# Side-chain replacements in a minibinder against BioD

The target is BioD from Methylococcus sp., the ATP-dependent dethiobiotin synthetase of biotin biosynthesis.

Target sequence: MSRAGFFVTGTDTGIGKTHVSVSLIRLLRTRGLRVVGMKPVASGAERIGENWQNEDALALMAASSLSLPYDWVNPYVFEAPLSPHLSAARAGQQVELSYLITAYQRLAAFADCLIVEGAGGWRVPLNPAEDIADLALRLELPVILVVGMRLGCINHACLTQAAMQAKGVRNAGWVANHLESDLACREEVLATLSDKLGEPPLGELEFVDDFSHGESTRNNVWRVGEILRRLGSLG

The site takes in the target helix bearing R26, R29 and T30, the stretch from L58 to S67, the strands and loop from E46 to Q53, and residues around R218. The binder has 80 residues and faces this surface with two helices.

Starting binder: SLEDLIEEIDELQEDAFDAKEEAVRRSRKARKRLSDDGDDSEAAIARERRAQQEESEMYNAIIDRLQAIKRLLERLLAAQ

Structure prediction before any mutation:
């Protein structure tokens, strides 16, 4: 049975899915929801003691309403920072979507809302037969597309949305995540994306560098009412 | 004003979220150092993890209490 939540995907690796997911978790918590983040599959981790830990998973856990076991939040964690199916193979494992569905349902019992973060972009293989898109579809979660604002983002966003439509997932909207402080024609790029994707962004997150930590997050703009309405569409 | 108070609570919640994130980062670094130093004491790593978990629960409680106060203030504002 589906629970309220979003699946967060992106136009590519390194475009800020985790930053957007954390910001969204914080936003929803300040609206009174119990929110838990989930990273089903992570490639790239450090060994601490006898366990592997991934930075994205830790960030989601830090934002979440509850302190839940790491293995519940991040069931598949691999050392090698490769495509998930390759990292799994190096570890002698294969990602099983049925296990991820069970893990999701376990977390959903503790939360009003789950924010489930994908790995890489949309068509990222998880095993020989299935990819991130298959996971999102099976979880029956509305999908938020994170668009990393950089040269080429319009093309990638349009291609990704077309692939999402072909898969038949519910489109929850998109978020503009600024990757640099000086993107040329920023407002025109946002306007073009809004036209091509069919709606304004659910959120626009400002670029954060190491020297301005904290200040830029207060400048983020969210369409909170719309986000809450789309979250409630699952019931 | 009620609006000013709500804004201050928003800022305090953001500060608490940032502090919680920093506590997690600090604990990860400490546990990594214990692991890297060749000290294979899982007890020391587990103790550090538990301490971080308790600190995170404190920040969660602060965030939740601030949210409860904000909810009351929003109801008062809406009643005007």
């Amino acid at each position: 049975m589906s629970r309220a939540g979003f699946f967060v995907t992106g136009t590519d690796t390194g475009i800020g899915k985790t930053h957007v997911s954390v910001s969204l978790i914080r936003l929803l918590r300040t609206r009174g929801l119990r929110v838990v983040g989930m990273k089903p599959v992570a490639s790239g981790a450090e060994r601490i003691g006898e366990n592997w830990q991934n930075e994205d998973a830790l960030a989601l856990m830090a934002a979440s309403s509850l302190s839940l076991p790491y293995d519940w939040v991040n069931p598949y964690v691999f050392e090698a920072p490769l495509s998930p199916h390759l990292s799994a193979a190096r570890a002698g494992q294969q990602v099983e979507l049925s296990y991820l569905i069970t893990a999701y349902q376990r977390l959903a019992a503790f939360a009003d809302c789950l924010i489930v973060e994908g790995a890489g972009g949309w068509r990222v293989p998880l095993n020989p037969a299935e990819d991130i898109a298959d996971l999102a579809l099976r979880l029956e979660l509305p999908v938020i597309l994170v668009v990393g604002m950089r040269l080429g983002c319009i093309n990638h966003a349009c291609l990704t949305q077309a692939a999402m439509q072909a898969k038949g997932v519910r489109n929850a909207g998109w978020v503009a995540n600024h990757l640099e402080s000086d993107l040329a024609c920023r407002e025109e790029v946002l306007a073009t994306l809004s036209d091509k994707l069919g709606e304004p962004p659910l959120g626009e997150l400002e670029f954060v560098d190491d020297f301005s930590h904290g200040e830029s997050t207060r400048n983020n703009v969210w369409r909170v009412g719309e986000i809450l309405r789309r979250l409630g569409s699952l019931g | 004003s009620l609006e000013d108070l709500i804004e201050e609570i928003d800022e305090l919640q953001e500060d608490a979220f940032d502090a919680k994130e920093e506590a997690v980062r600090r604990s990860r670094k400490a546990r990594k150092r214990l692991s890297d130093d060749g000290d294979d004491s899982e007890a020391a790593i587990a103790r550090e993890r538990r301490a971080q978990q308790e600190e995170s629960e404190m920040y969660n409680a602060i965030i939740d209490r601030l949210q409860a106060i904000k909810r009351l203030l929003e109801r008062l504002l809406a009643a005007q």

All structures and binding effects here are computed, so they are plausible estimates rather than measurements. Each variant is compared with its parent, the best design so far, and its replacements are carried forward only if it improves on that parent.

## Variant 1: R25->I, K32->F and Q53->R

Following R25->I, K32->F and Q53->R, the binder is predicted to bind more weakly. On the parent's first helix, R25 has no steady partner and K32 lies against target E46. Binder Q53, on the second helix, grazes target S67. The variant cannot be placed reliably on the target. Removing a positive charge beside target E46 may hurt, but the replacements cannot be judged separately.

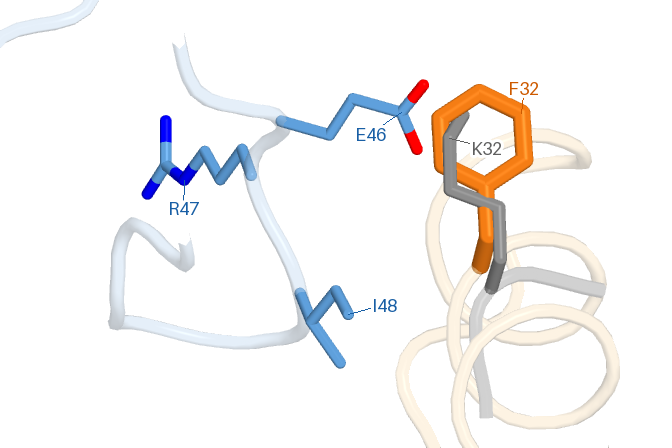
Binder K32->F beside target E46, R47 and I48, with the old side chain gray, the new one orange and target residues blue. Throughout, dashed lines are the polar contacts of just the one model drawn; the description keeps to bonds found in a majority of the models.

## Variant 2: D64->E

D64->E is a probable impairment to predicted binding. Binder D64, on the second helix, forms a salt bridge with target R29, while the variant has no dependable bound arrangement. Glutamate keeps the charge but adds a methylene, which suggests that reach matters here.

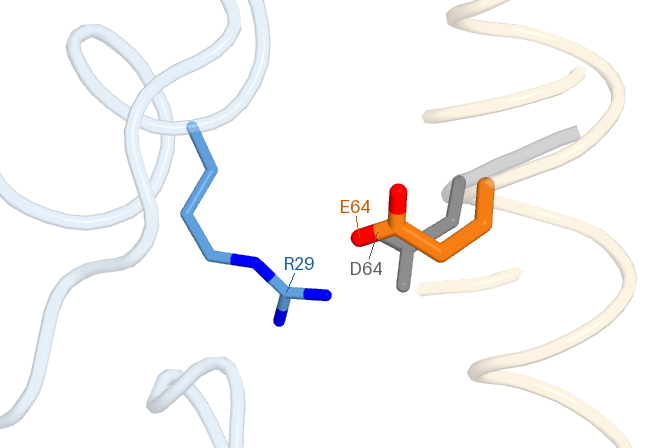
Binder D64->E near target R29, overlaid on the parent's pose.

## Variant 3: D18->Y

Following D18->Y, computed binding is greatly reduced. Binder D18, on the first helix, pairs with target R26, and with tyrosine the binder's placement becomes uncertain. A bulky neutral ring presumably cannot substitute for a compact carboxylate beside arginine.

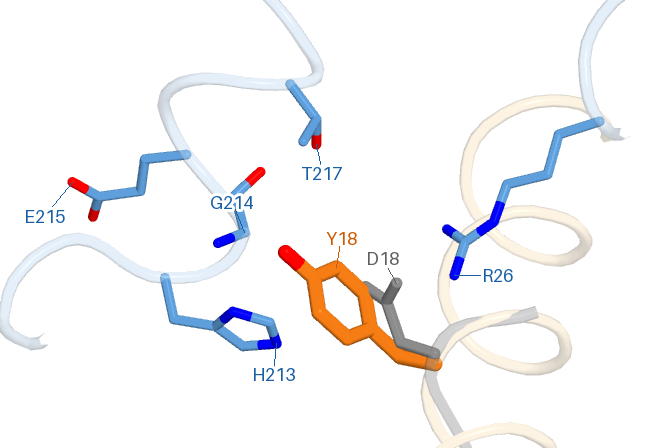
Binder D18->Y near target R26, H213 and T217, overlaid on the parent's pose.

## Variant 4: E21->A

After E21->A, the binder is expected to lose affinity relative to the parent. Binder E21, a helical turn beyond D18, also forms a salt bridge with target R26. Alanine cannot make that bond, which may explain why no clear binding mode emerges in this background.

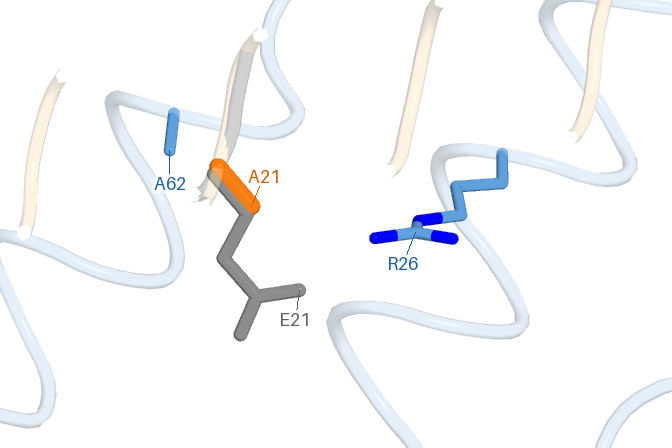
Binder E21->A near target R26 and A62, overlaid on the parent's pose.

## Variant 5: R31->Q

With R31->Q, the binder is predicted to bind more strongly. Binder R31, late in the first helix, hydrogen-bonds to target Q53, whereas the shorter, neutral glutamine only brushes target I48. These contacts do not explain the gain. The variant becomes the parent.

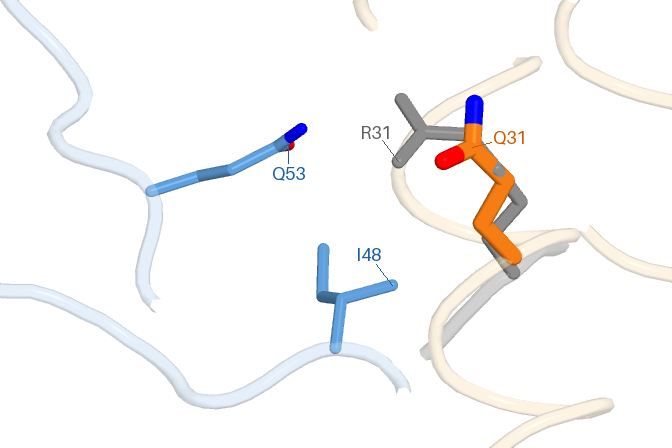
Binder R31->Q beside target I48 and Q53.

## Variant 6: Q53->S

For Q53->S, the prediction is a probable impairment. Binder position 53 makes only glancing contact with target S67 as either glutamine or serine, and binder Q13 settles against target T30 in the variant. Neither observation accounts for the loss.

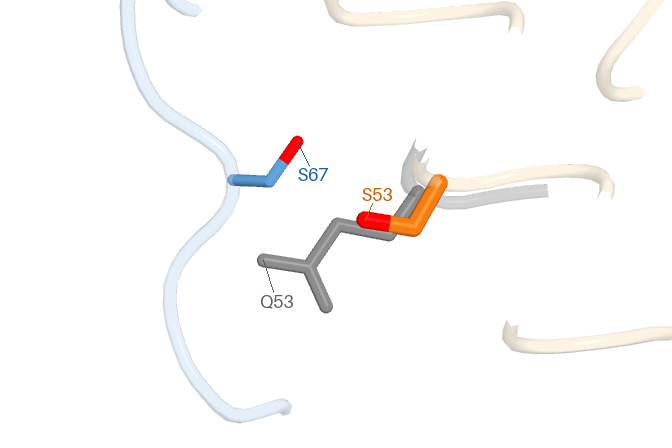
Binder Q53->S beside target S67.

## Variant 7: D18->W

Following D18->W, modelled binding is sharply reduced. Tryptophan removes the charge that pairs binder D18 with target R26, and the complex is left poorly defined. As with tyrosine, lost charge and added bulk are both plausible causes.

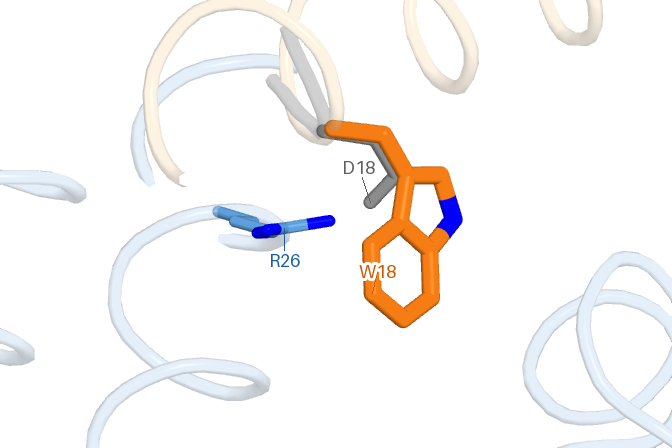
Binder D18->W near target R26, overlaid on the parent's pose.

## Variant 8: Q13->E, F17->G and K32->R

After Q13->E, F17->G and K32->R, the binder shows a large loss in predicted affinity. In the parent's first helix, F17 rests across target R26, R29 and T30. Binder Q13 only skims target T30, and binder K32 skims target E46, R47 and I48. The variant's contacts cannot be assigned with confidence. Glycine removes the ring and tends to destabilize helices, making it the likeliest cause, though its effect is not isolated.

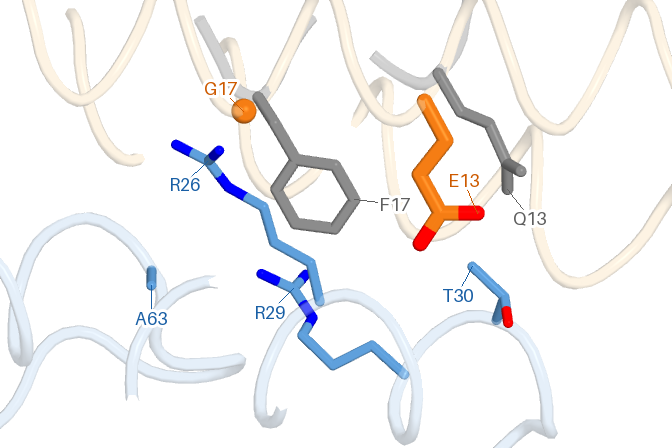
Binder F17->G and Q13->E beside target R26, R29, T30 and A63.

## Variant 9: D18->Y

With D18->Y, now in the parent carrying Q31, the binder is predicted to bind far more weakly. The aspartate that bridges to target R26 is gone, and again no reliable placement results. The apparent need for binder D18 holds in both backgrounds.

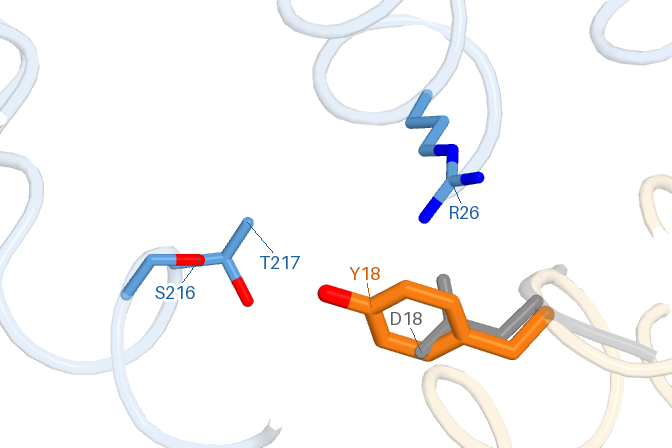
Binder D18->Y near target R26, S216 and T217, overlaid on the parent's pose.

## Variant 10: E42->M, Q53->N and N60->T

Together, E42->M, Q53->N and N60->T are a probable severe impairment to computed binding. All lie on the second helix. Binder E42 sits against target G49 and E50, hydrogen-bonding to the E50 backbone despite their like charges. Binder Q53 grazes target S67, and binder N60 hydrogen-bonds to target R29 and the S65 backbone.

How the variant docks is unclear. Lost hydrogen bonds could contribute, as could the modest helix propensities of asparagine and threonine, but no single replacement can be blamed.

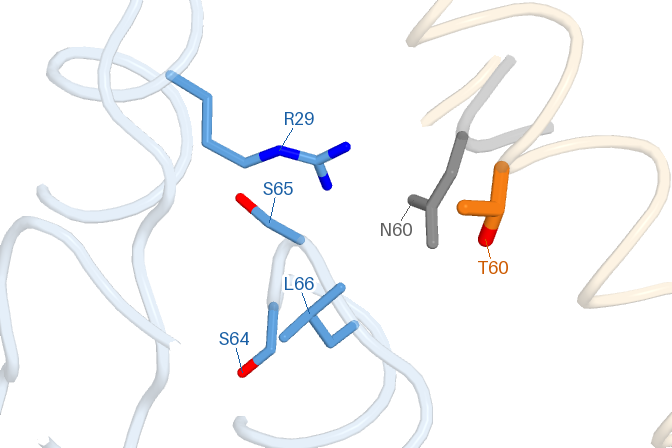
Binder N60->T beside target R29, S64, S65 and L66.

## Variant 11: Q53->V

Following Q53->V, predicted binding is greatly reduced. The binder loses its well-defined position, which the faint contact between its Q53 and target S67 does little to explain. Valine and serine both favor helices less than glutamine does, so the effect may lie in the binder's own fold.

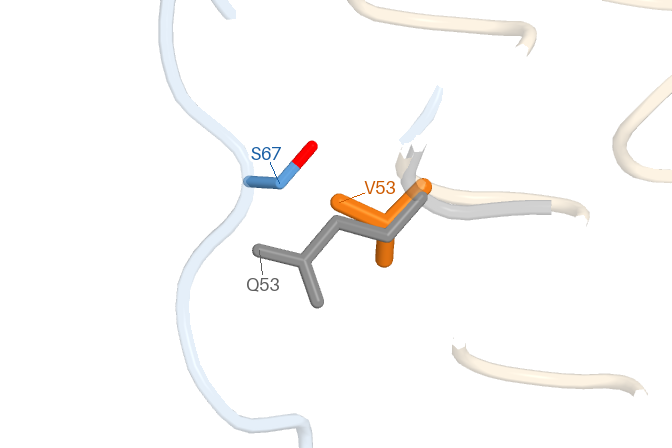
Binder Q53->V near target S67, overlaid on the parent's pose.

## Variant 12: F17->W

After F17->W, expected affinity falls far below the parent's. Binder F17 fits against target R26, R29 and T30, whereas tryptophan yields no trustworthy complex. The nonpolar parts of those side chains may offer room for a phenyl ring but too little for an indole.

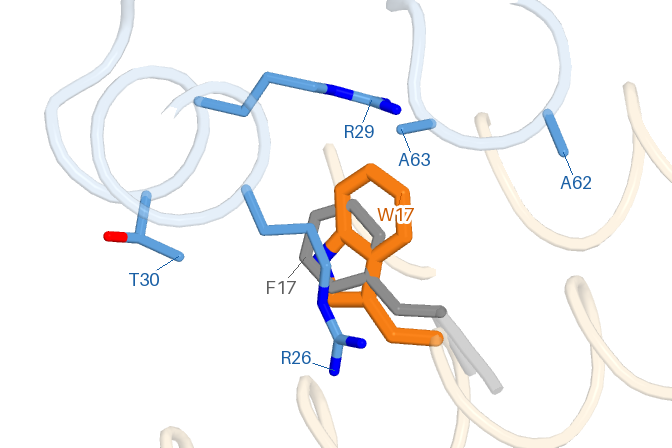
Binder F17->W beside target R26, R29, T30, A62 and A63.

## Variant 13: E21->D

With E21->D, the binder is predicted to bind more weakly. Binder E21 reaches target R26 in the parent, while the variant's placement is uncertain. Since the charge is unchanged, aspartate's shorter reach or lower helix propensity may be responsible.

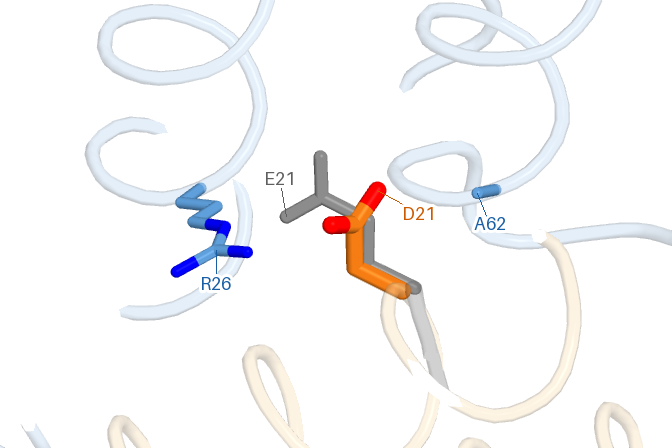
Binder E21->D beside target R26 and A62.

## Variant 14: R71->E

R71->E is a probable improvement in modelled binding. Binder R71, late in the second helix, has no steady target contact, while glutamate lightly touches target R31 and G32. No salt bridge appears, so the benefit may be a general electrostatic match with this arginine-rich region. The replacement is carried forward alongside binder Q31.

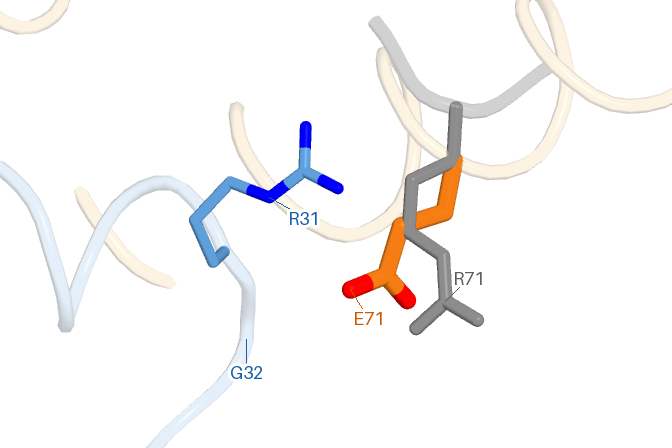
Binder R71->E beside target R31 and G32.

## Variant 15: N60->D

Following N60->D, predicted binding is greatly enhanced. Binder N60 hydrogen-bonds to target R29 and the S65 backbone, and aspartate exchanges these bonds for a salt bridge with R29. Adding negative charge with almost no change in shape probably suits this arginine. Binder D60 joins the parent.

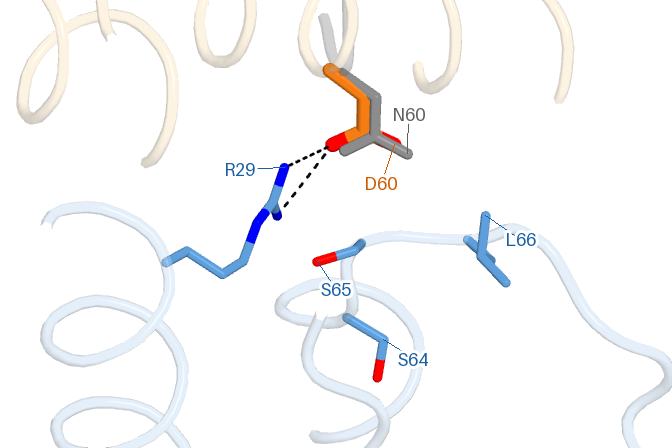
Binder N60->D beside target R29, S64, S65 and L66.

## Variant 16: E11->D, E21->A and R28->H

After E11->D, E21->A and R28->H, the binder is expected to gain affinity over the parent. On the first helix, position 11 grazes target R218 both before and after. Binder A21 gives up the salt bridge to target R26 and only brushes R26 and A62. Binder R28 forms a salt bridge with target E46 and lies against E55 and L58, whereas H28 hydrogen-bonds to target E46 and Q53 and rests against I48 and L58.

Binder Q31 and K32 also close onto target I48, while binder E42 loses its packing with target G49. Since E21->A alone is unfavorable in the starting design, the closer fit around target I48 may offset its cost, or the intervening replacements may make its salt bridge dispensable. The gain belongs to the set, and all three are kept.

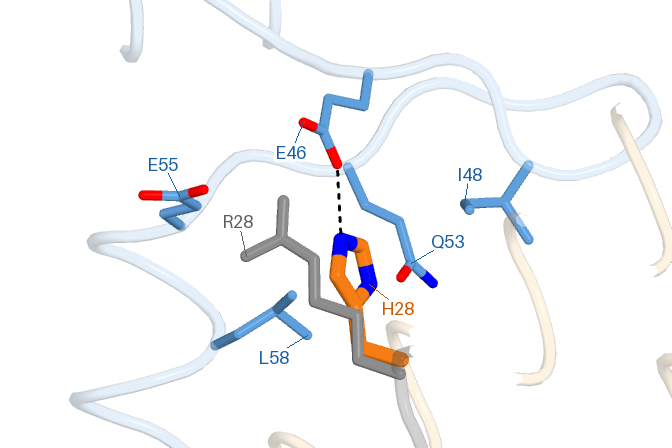
Binder R28->H beside target E46, I48, Q53, E55 and L58.

## The design with E11->D, E21->A, R28->H, R31->Q, N60->D and R71->E

Variant 16 is the best design overall, with a confidently modelled interface and far better predicted binding than the start.

Final binder: SLEDLIEEIDDLQEDAFDAKAEAVRRSHKAQKRLSDDGDDSEAAIARERRAQQEESEMYDAIIDRLQAIKELLERLLAAQ

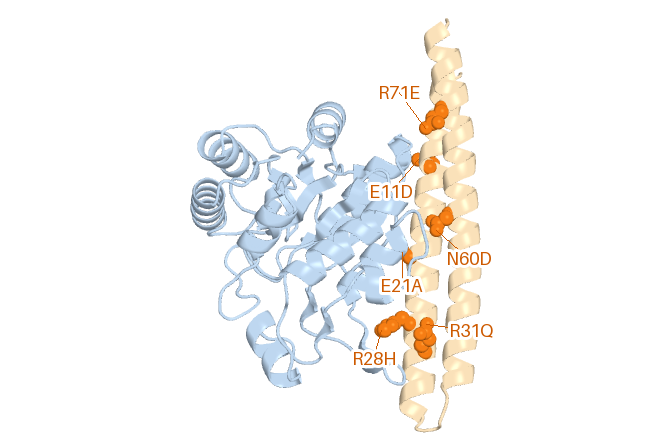
The whole final complex, with the target pale blue, the binder pale orange and side chains that differ from the start as orange spheres.

## What this target wants from a binder

The predictions favor acidic side chains facing the target's arginines. Binder E14 and D18 pair with target R26, binder D60 and D64 with target R29, and binder D15 with target R218. Aspartate is preferred to asparagine at binder position 60 and to glutamate at 64, and glutamate is preferred to arginine at 71. Amid these charges, phenylalanine at binder position 17 covers target R26, R29 and T30.

Around target I48, the predictions favor glutamine over arginine at binder position 31 and accommodate histidine at 28, though histidine is tested only in combination. Binder K20, S35, Q67 and K70 hydrogen-bond to the target backbone, and binder V24 and I63 add nonpolar packing, but alternatives at these positions are untested.

The binder replacements to avoid, on these predictions, are aromatic rings at 18, tryptophan and probably glycine at 17, and serine or valine at 53, where glutamine is preferred despite its modest contact. At position 21, aspartate and alanine are each unfavorable as lone replacements, and alanine is supported only within the final combination.